Q: The target is an HMA domain-containing protein from Pseudomonadota: MSAATVHTFQVEGMTCQHCVKAVTEAVKAVDASAEVKVQLSSGVVQVTSAQSDDALIIAIAEAGYGAGLA

The starting antibody Fv, numbered sequentially along each chain, is: VH: QVQLVQSGAEVKKPGASVKVSCKASGYTFTLFPIHWVRQAPGQGLEWMGRIRPSNGDTKYAPRLQDRVTMTRDTSTSTVYMELSSLRSEDTAVYYCARISFSRRWAILSLAYWGQGTTVTVSS VL: DVVMTQSPLSLPVTLGQPASISCKSSQSVLRGNDTNELNWFQQRPGQSPRRLIYKASTRASGVPDRFSGSGSGTDFTLKISRVEAEDVGVYYCMQSLQYPLTFGQGTRLEIK

Predicted structure:
Amino acid sequence: MSAATVHTFQVEGMTCQHCVKAVTEAVKAVDASAEVKVQLSSGVVQVTSAQSDDALIIAIAEAGYGAGLA
Amino acid sequence: QVQLVQSGAEVKKPGASVKVSCKASGYTFTLFPIHWVRQAPGQGLEWMGRIRPSNGDTKYAPRLQDRVTMTRDTSTSTVYMELSSLRSEDTAVYYCARISFSRRWAILSLAYWGQGTTVTVSS
Amino acid sequence: DVVMTQSPLSLPVTLGQPASISCKSSQSVLRGNDTNELNWFQQRPGQSPRRLIYKASTRASGVPDRFSGSGSGTDFTLKISRVEAEDVGVYYCMQSLQYPLTFGQGTRLEIK
């Protein structure tokens, strides 16, 4: 477990504020202490977490969205 | 090399429980969900659920959610699937499987499969 | 649940001839803007499933180029350009967009 870092992801399929909540909840299911910042217009999501990029990307994908490194 | 190695065949009576193990190697165990899929004799494939090894979070198929429990032991890189209140229709080969992953774009495709565990439920 | 429907369910083929298997989903399996979460598996007699195709058209490592996948949205096709004896088995499509993950009924390919 390493110190929390800021992760920046490109997320596709977010079309509304409900989607923002869904992505945030997906990330917090992996790391409840994560901070999540979503730029809906660009699809950019910033996550502050000690979890790996891989774990966070998979969580967002399980919520139904496209997800990868920005 | 990613490998998923499952426990041996089981014969059970109706009403009993079975617990099948799946030991993972060749990758970082806690990063990737492990799925369970079963196949009754001569039948198709049925997804049972998945477990996230990092925190034990589970998703189960609605048809099975009242009888299936998935757990993991991170110290041995092993996941377990337990099915309770067994019936004859639970006779099947049970597979564990892991998703594929690309850091550029995640997909949930089941790329790696265990060898299968035959569970026979008979009176 | 996303229902996956395969046709045909039984496919006798002459050795060396092409084979084609259809898979239709009850709703789109497109993730985000561009990724079809549609997978094809081969299960030879007595073996575990083997992934052939993912993302509708991407061949998995080690899969011969006679296998190809196509389609988008809800309609997908697996093709084998020239069937070989080792291709005998059951083929399944699976959507991996959302839980529960769901499979087609399977298509049994046999050499006639």

A: All structures and binding changes here are computed predictions, not observations.

Q: What do heavy Leu31→Trp and Ala106→Phe do?

A: Leu31, in CDR-H1, grazes target Ser52, Asp54 and Ile58; Ala106, in CDR-H3, shares a backbone hydrogen bond with target Ala67. Computed binding goes down sharply. No reliable pose emerges, so crowding by the larger rings is only a guess.

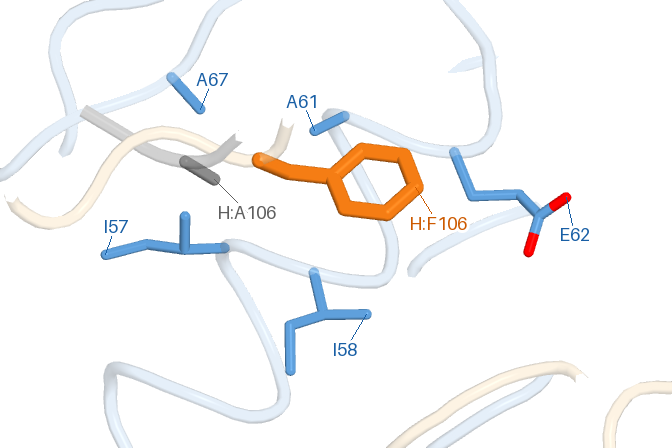
Heavy Ala106→Phe near target Ile58 and Ala67, with the old side chain gray, the new orange and target residues blue. Dashes in these pictures mark polar contacts in a single prediction; the text counts only contacts that most of the models share.

Q: And heavy Arg104→Lys?

A: This CDR-H3 arginine brushes target Ala67, Gly68 and Leu69. Predicted binding is about the same, so the starting design remains the template. Lysine forms a salt bridge with target Glu12, perhaps offset by heavy Arg103 losing its packing against target Asp54.

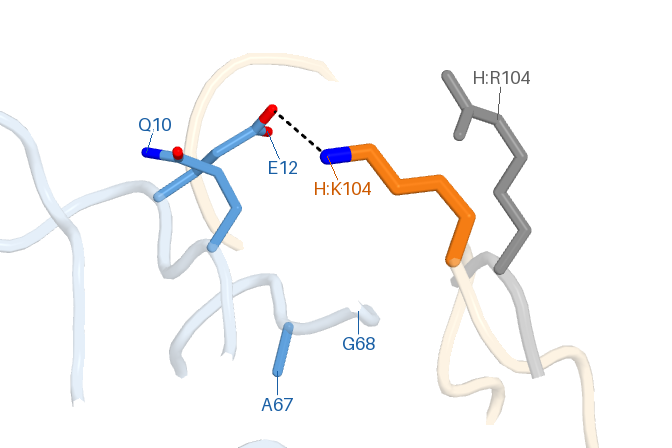
Heavy Arg104→Lys near target Glu12 and Ala67.

Q: What about heavy Asn55→Gln with Ile99→Leu?

A: Asn55, in CDR-H2, hydrogen-bonds to the backbone of target Ala29; Ile99, in CDR-H3, rests against target Ile58. The variant is far less likely to bind, by the model. Its placement is too uncertain for contacts to explain why.

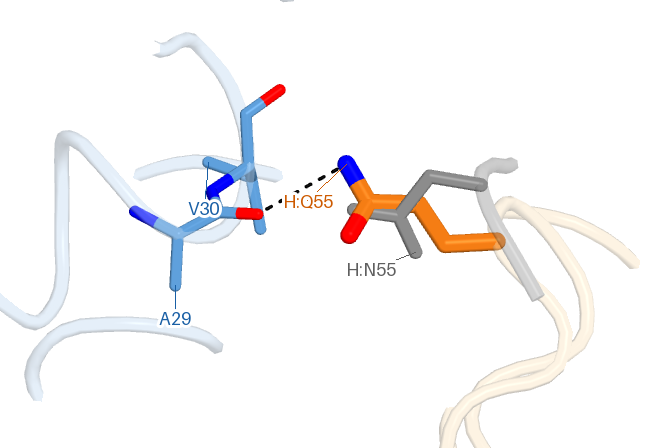
Heavy Asn55→Gln near target Ala29 and Val30.

Q: How do heavy Leu108→Trp and light Tyr99→Asn fare?

A: Leu108, in CDR-H3, lies against target Ala61 and Glu62; Tyr99, in CDR-L3, touches and hydrogen-bonds to that glutamate. The pair is expected to hurt. Tryptophan meets target Ile58 and Glu62, but the short asparagine hardly reaches Glu62, and the lost hydrogen bond may contribute.

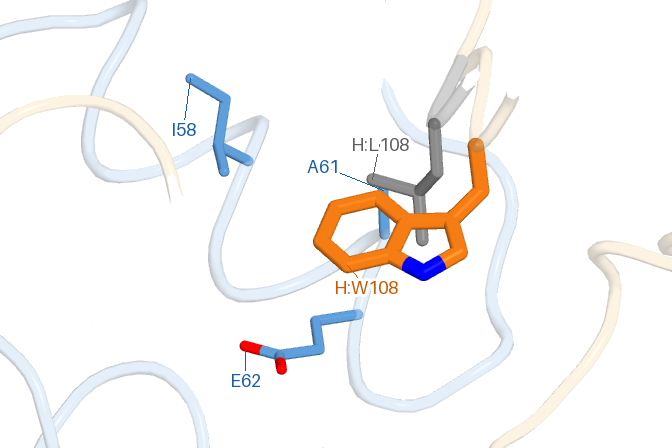
Heavy Leu108→Trp near target Ile58, Ala61 and Glu62.

Q: And heavy Phe101→Tyr with Leu108→Ile?

A: Phe101, in CDR-H3, covers Asp54, Ile57 and Ile58 on a target helix, where Leu108 meets Ala61 and Glu62. This is a poorer predicted binder. Tyrosine adds a hydrogen bond to target Asp54, but isoleucine loses target Ala61, and heavy Pro33 and Ile99 leave target Ile58. Lost packing may outweigh the new bond.

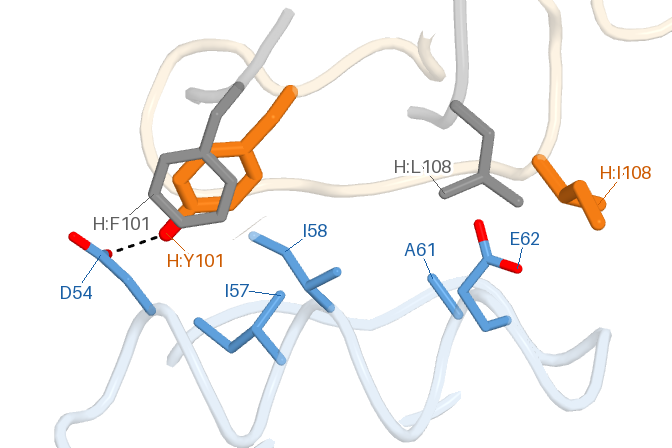
Heavy Phe101→Tyr and Leu108→Ile near target Asp54, Ile58 and Glu62.

Q: What follows from heavy Ser100→Pro and Trp105→Phe?

A: In CDR-H3, Ser100 has no lasting target contact, while Trp105 spans target Gln10, Glu12 and Gly66 through Gly68. The variant is predicted to bind far more weakly, with no dependable pose. Proline might distort the loop, or the smaller ring might cover too little.

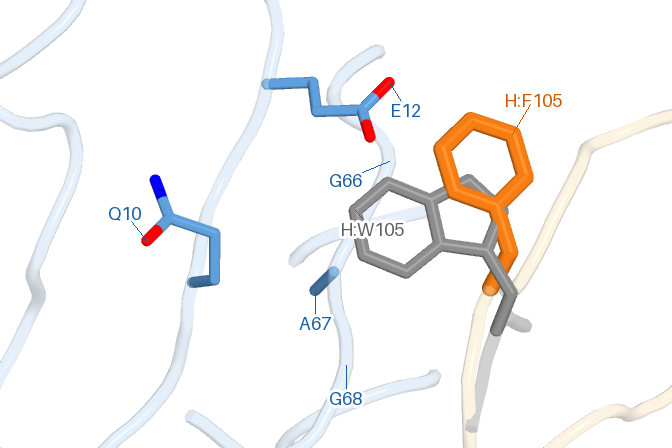
Heavy Trp105→Phe near target Gln10, Glu12 and Gly66.

Q: What about heavy Phe101→Ile with Arg103→His?

A: Phe101 covers target Asp54, Ile57 and Ile58; nearby Arg103 forms salt bridges with target Asp53 and Asp54. Computed binding holds roughly steady. Isoleucine keeps Asp54 and Ile58, while histidine makes no stable contact. New packing elsewhere may compensate, or those bridges may matter little.

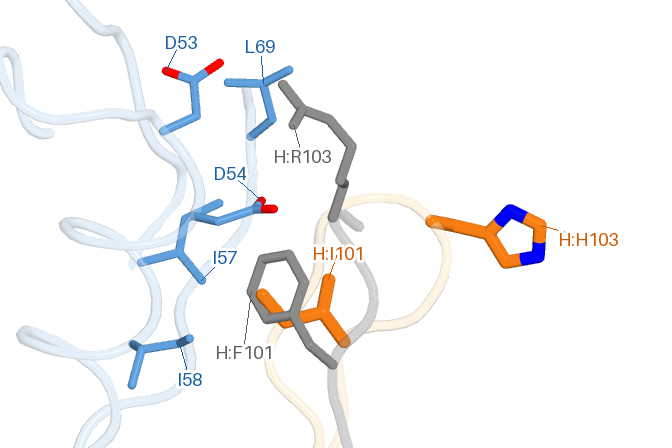
Heavy Phe101→Ile and Arg103→His near target Asp53, Asp54 and Ile58.

Q: And heavy Phe32→Leu with Arg104→Gly?

A: Phe32, in CDR-H1, presses on target Ile58; Arg104 skims target Ala67 through Leu69. Computed binding goes down. Glycine's contacts stay faint, and leucine scarcely reaches Ile58, suggesting that the ring provides useful hydrophobic cover.

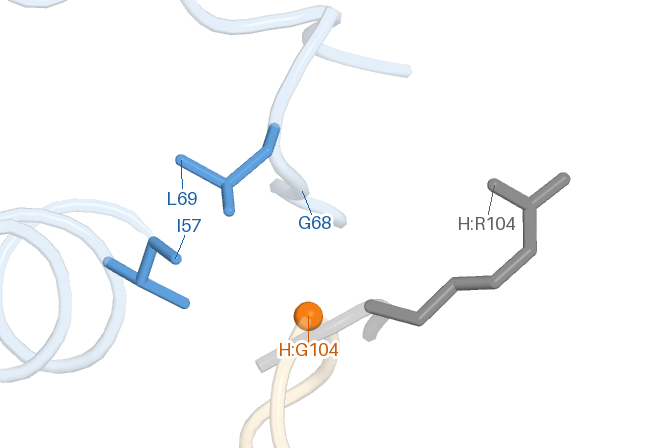
Heavy Arg104→Gly near target Ile57, Gly68 and Leu69.

Q: What do heavy Ile107→Thr and light Glu37→Asn do?

A: Neither original residue, in CDR-H3 and CDR-L1 respectively, contacts the target steadily. The variant is predicted to bind far more tightly and becomes the template. Threonine grazes target Ala61 and Gly66, and asparagine target Gly64. Target Glu62 trades salt bridges with heavy Arg50 and Arg52 for a hydrogen bond with heavy His35. Removing a negative charge near an acidic surface may help, but neither edit can be credited alone.

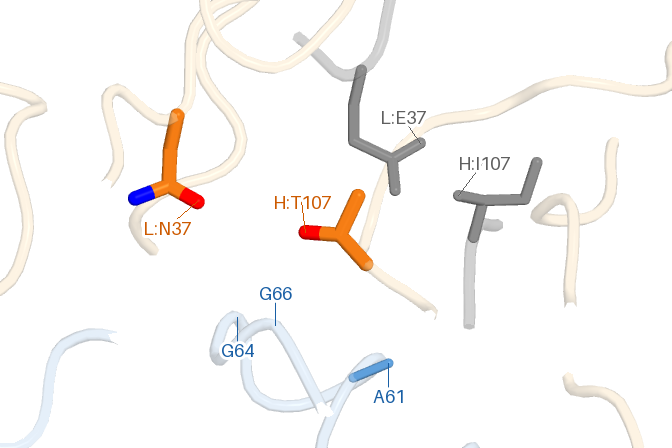
Heavy Ile107→Thr and light Glu37→Asn near target Ala61, Gly64 and Gly66.

Q: On this template, what about heavy Leu31→Trp and Ala106→Met?

A: Leu31 now touches target Ala55, and Ala106 bonds to the backbone of target Ala67. The edits are expected to hurt badly. Yet that bond survives, tryptophan adds target Asp54, and methionine adds target Ile57, Ile58 and Ala61. The contacts don't explain the drop, though extra bulk might strain the fit.

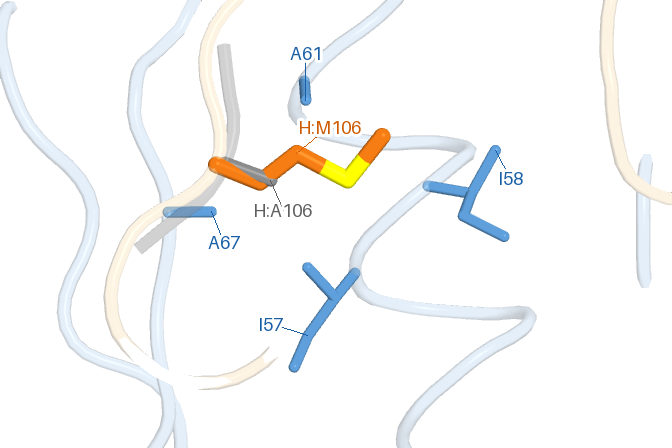
Heavy Ala106→Met near target Ile57, Ile58 and Ala61.

Q: And heavy Leu31→Phe with light Thr35→Ile?

A: Leu31 sits against target Ala55; Thr35, in CDR-L1, hydrogen-bonds to target Glu12. The variant is less likely to bind, by the model. Phenylalanine adds target Asp54, while isoleucine touches Glu12 without a hydroxyl to bond with it, a plausible cost.

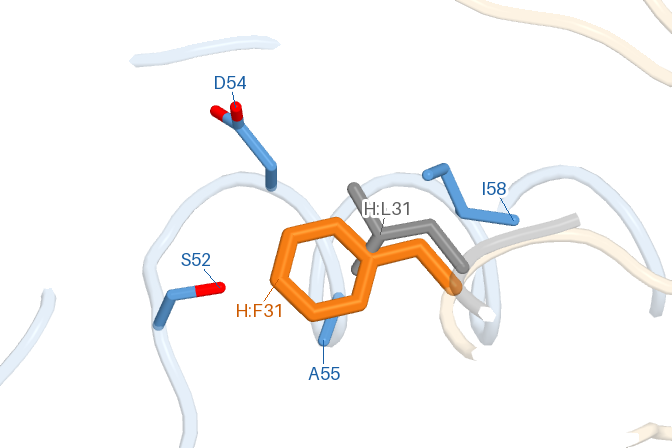
Heavy Leu31→Phe near target Asp54 and Ala55.

Q: How about heavy Arg52→Phe and Leu108→Tyr?

A: Arg52, in CDR-H2, leans on target Val30, and Leu108 on target Glu62 and Gly64. This is a much poorer predicted binder. The rings keep Val30 and Glu62, but the Gly64 contact goes, as do hydrogen bonds from heavy Arg103 and light Tyr99 to the target backbone. The rings may displace their neighbours.

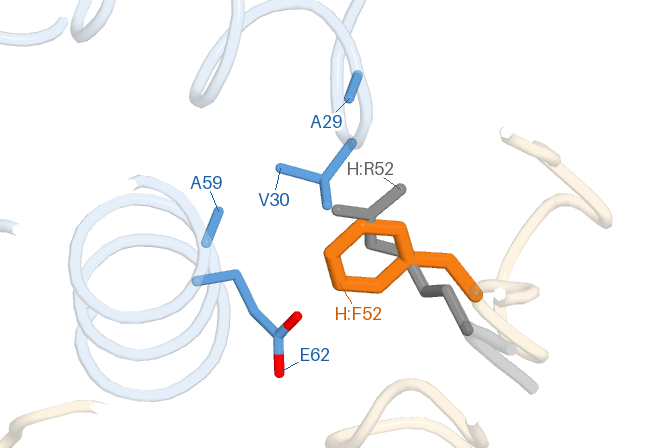
Heavy Arg52→Phe near target Val30 and Glu62.

Q: What does heavy Phe101→Leu do alone?

A: The ring lies across target Asp54, Ile57 and Ile58. Computed binding goes up, and the edit joins the template. Leucine keeps only Asp54, while heavy Arg104 forms salt bridges with target Asp53 and Asp54 and takes over heavy Arg103's backbone bond to target Leu69. Leucine's shape may let the loop settle better.

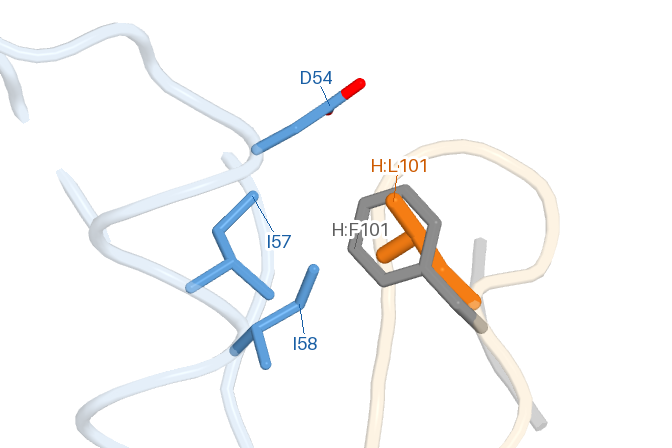
Heavy Phe101→Leu near target Asp54, Ile57 and Ile58.

Q: And heavy Arg52→Leu with light Ser96→Thr?

A: Arg52 contacts target Val30; Ser96, in CDR-L3, brushes target Gly64. Predicted binding hardly changes, and the template stays. Each replacement only grazes the same partner, suggesting that close Val30 packing is dispensable.

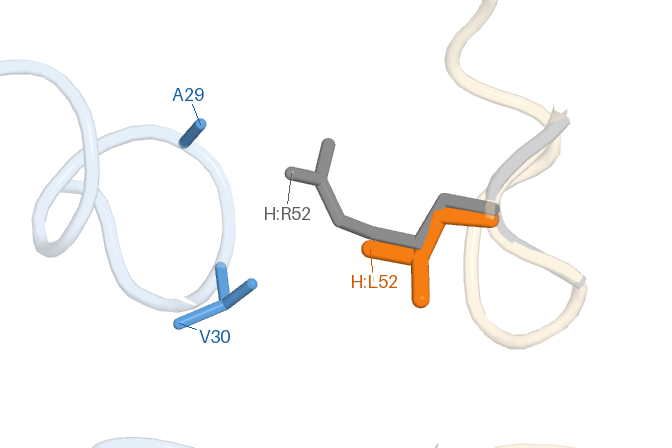
Heavy Arg52→Leu near target Ala29 and Val30.

Q: What about heavy Arg104→Lys with light Gly32→Arg?

A: Arg104 engages target Asp53, Asp54 and Leu69; Gly32, in CDR-L1, skims target Gly13 and Thr15. Computed binding goes down steeply. Lysine retains only Leu69 packing, while the new arginine presses on Gly13 and Thr15 and bonds to target Met14's backbone. Light Asp34 ends up near target Glu12, and heavy His35 loses its bond to target Glu62, so repulsion and a shifted fit may contribute.

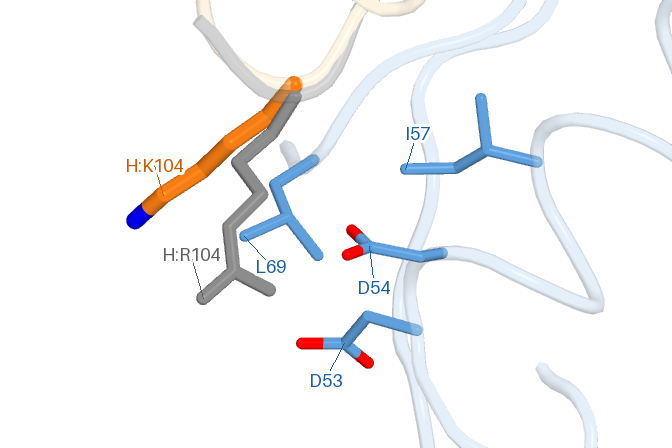
Heavy Arg104→Lys near target Asp53, Asp54 and Leu69.

Q: How do heavy Leu31→Ile and Pro33→Lys fare?

A: In CDR-H1, Leu31 touches target Asp54 and Ala55, and Pro33 target Glu62. The variant is predicted to bind more weakly. Those contacts persist and lysine adds a backbone hydrogen bond to Glu62, but heavy Asn55 and light Tyr99 each lose a hydrogen bond to the target, possibly a greater cost.

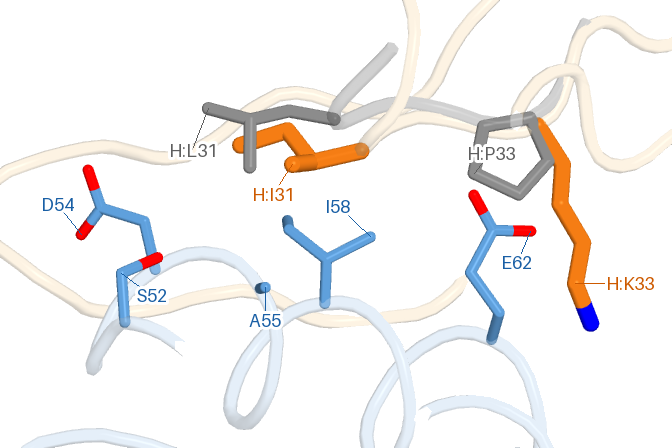
Heavy Leu31→Ile and Pro33→Lys near target Asp54, Ala55 and Glu62.

Q: And heavy Arg104→Gly with light Leu97→Tyr?

A: Arg104 pairs with target Asp53 and Asp54 and holds target Leu69; Leu97, in CDR-L3, has no stable target contact. The pair is expected to help and is carried forward. Glycine only brushes target Ile57 and Ala67 through Leu69, and tyrosine gains no steady partner, so the contacts leave the gain unexplained.

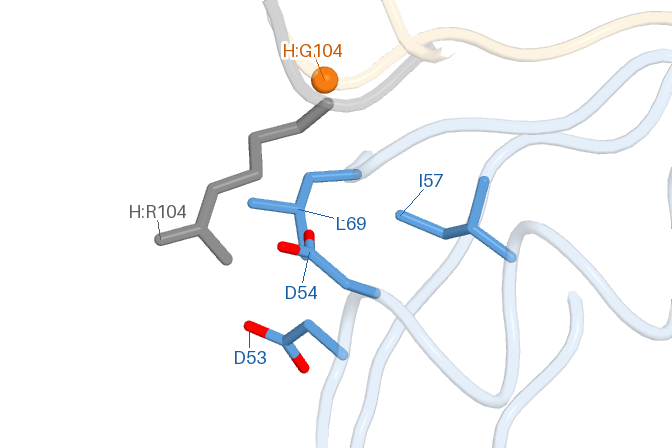
Heavy Arg104→Gly near target Asp53, Asp54 and Leu69.

Q: Which design is best overall?

A: That last variant is a far better predicted binder than the start, with a confidently modelled interface. It carries heavy Phe101→Leu, Arg104→Gly and Ile107→Thr, plus light Glu37→Asn and Leu97→Tyr: VH: QVQLVQSGAEVKKPGASVKVSCKASGYTFTLFPIHWVRQAPGQGLEWMGRIRPSNGDTKYAPRLQDRVTMTRDTSTSTVYMELSSLRSEDTAVYYCARISLSRGWATLSLAYWGQGTTVTVSS VL: DVVMTQSPLSLPVTLGQPASISCKSSQSVLRGNDTNNLNWFQQRPGQSPRRLIYKASTRASGVPDRFSGSGSGTDFTLKISRVEAEDVGVYYCMQSYQYPLTFGQGTRLEIK

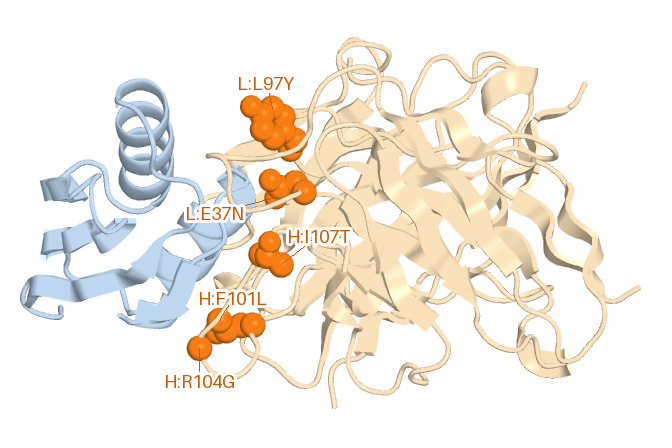
The final complex, with the target pale blue, the binder pale orange and side chains that differ from the start as orange spheres.

Q: What does this target want from a binder?

A: The predictions favor hydrogen-bond donors around two glutamates. Target Glu62 takes bonds from heavy His35 and light Tyr99, flanked by nonpolar heavy Pro33, Ile99 and Leu108. Target Glu12 pairs with light Thr35 and Lys55, while light Arg31 bonds to the target's Gly64–Tyr65 loop. Aromatic heavy Phe32 covers target Ile58, heavy Trp105 spans the strands, and small heavy Ala106 bonds to target Ala67's backbone.

They also favor leucine at heavy 101, small neutral polar residues at heavy 107 and light 37 together, and glycine at heavy 104 paired with tyrosine at light 97. They disfavor bulk at heavy 31 and 106, replacing heavy Leu108, and removing the glutamates' hydrogen-bond partners, though all that evidence comes from paired edits. Extra contacts or salt bridges alone do not ensure tighter predicted binding.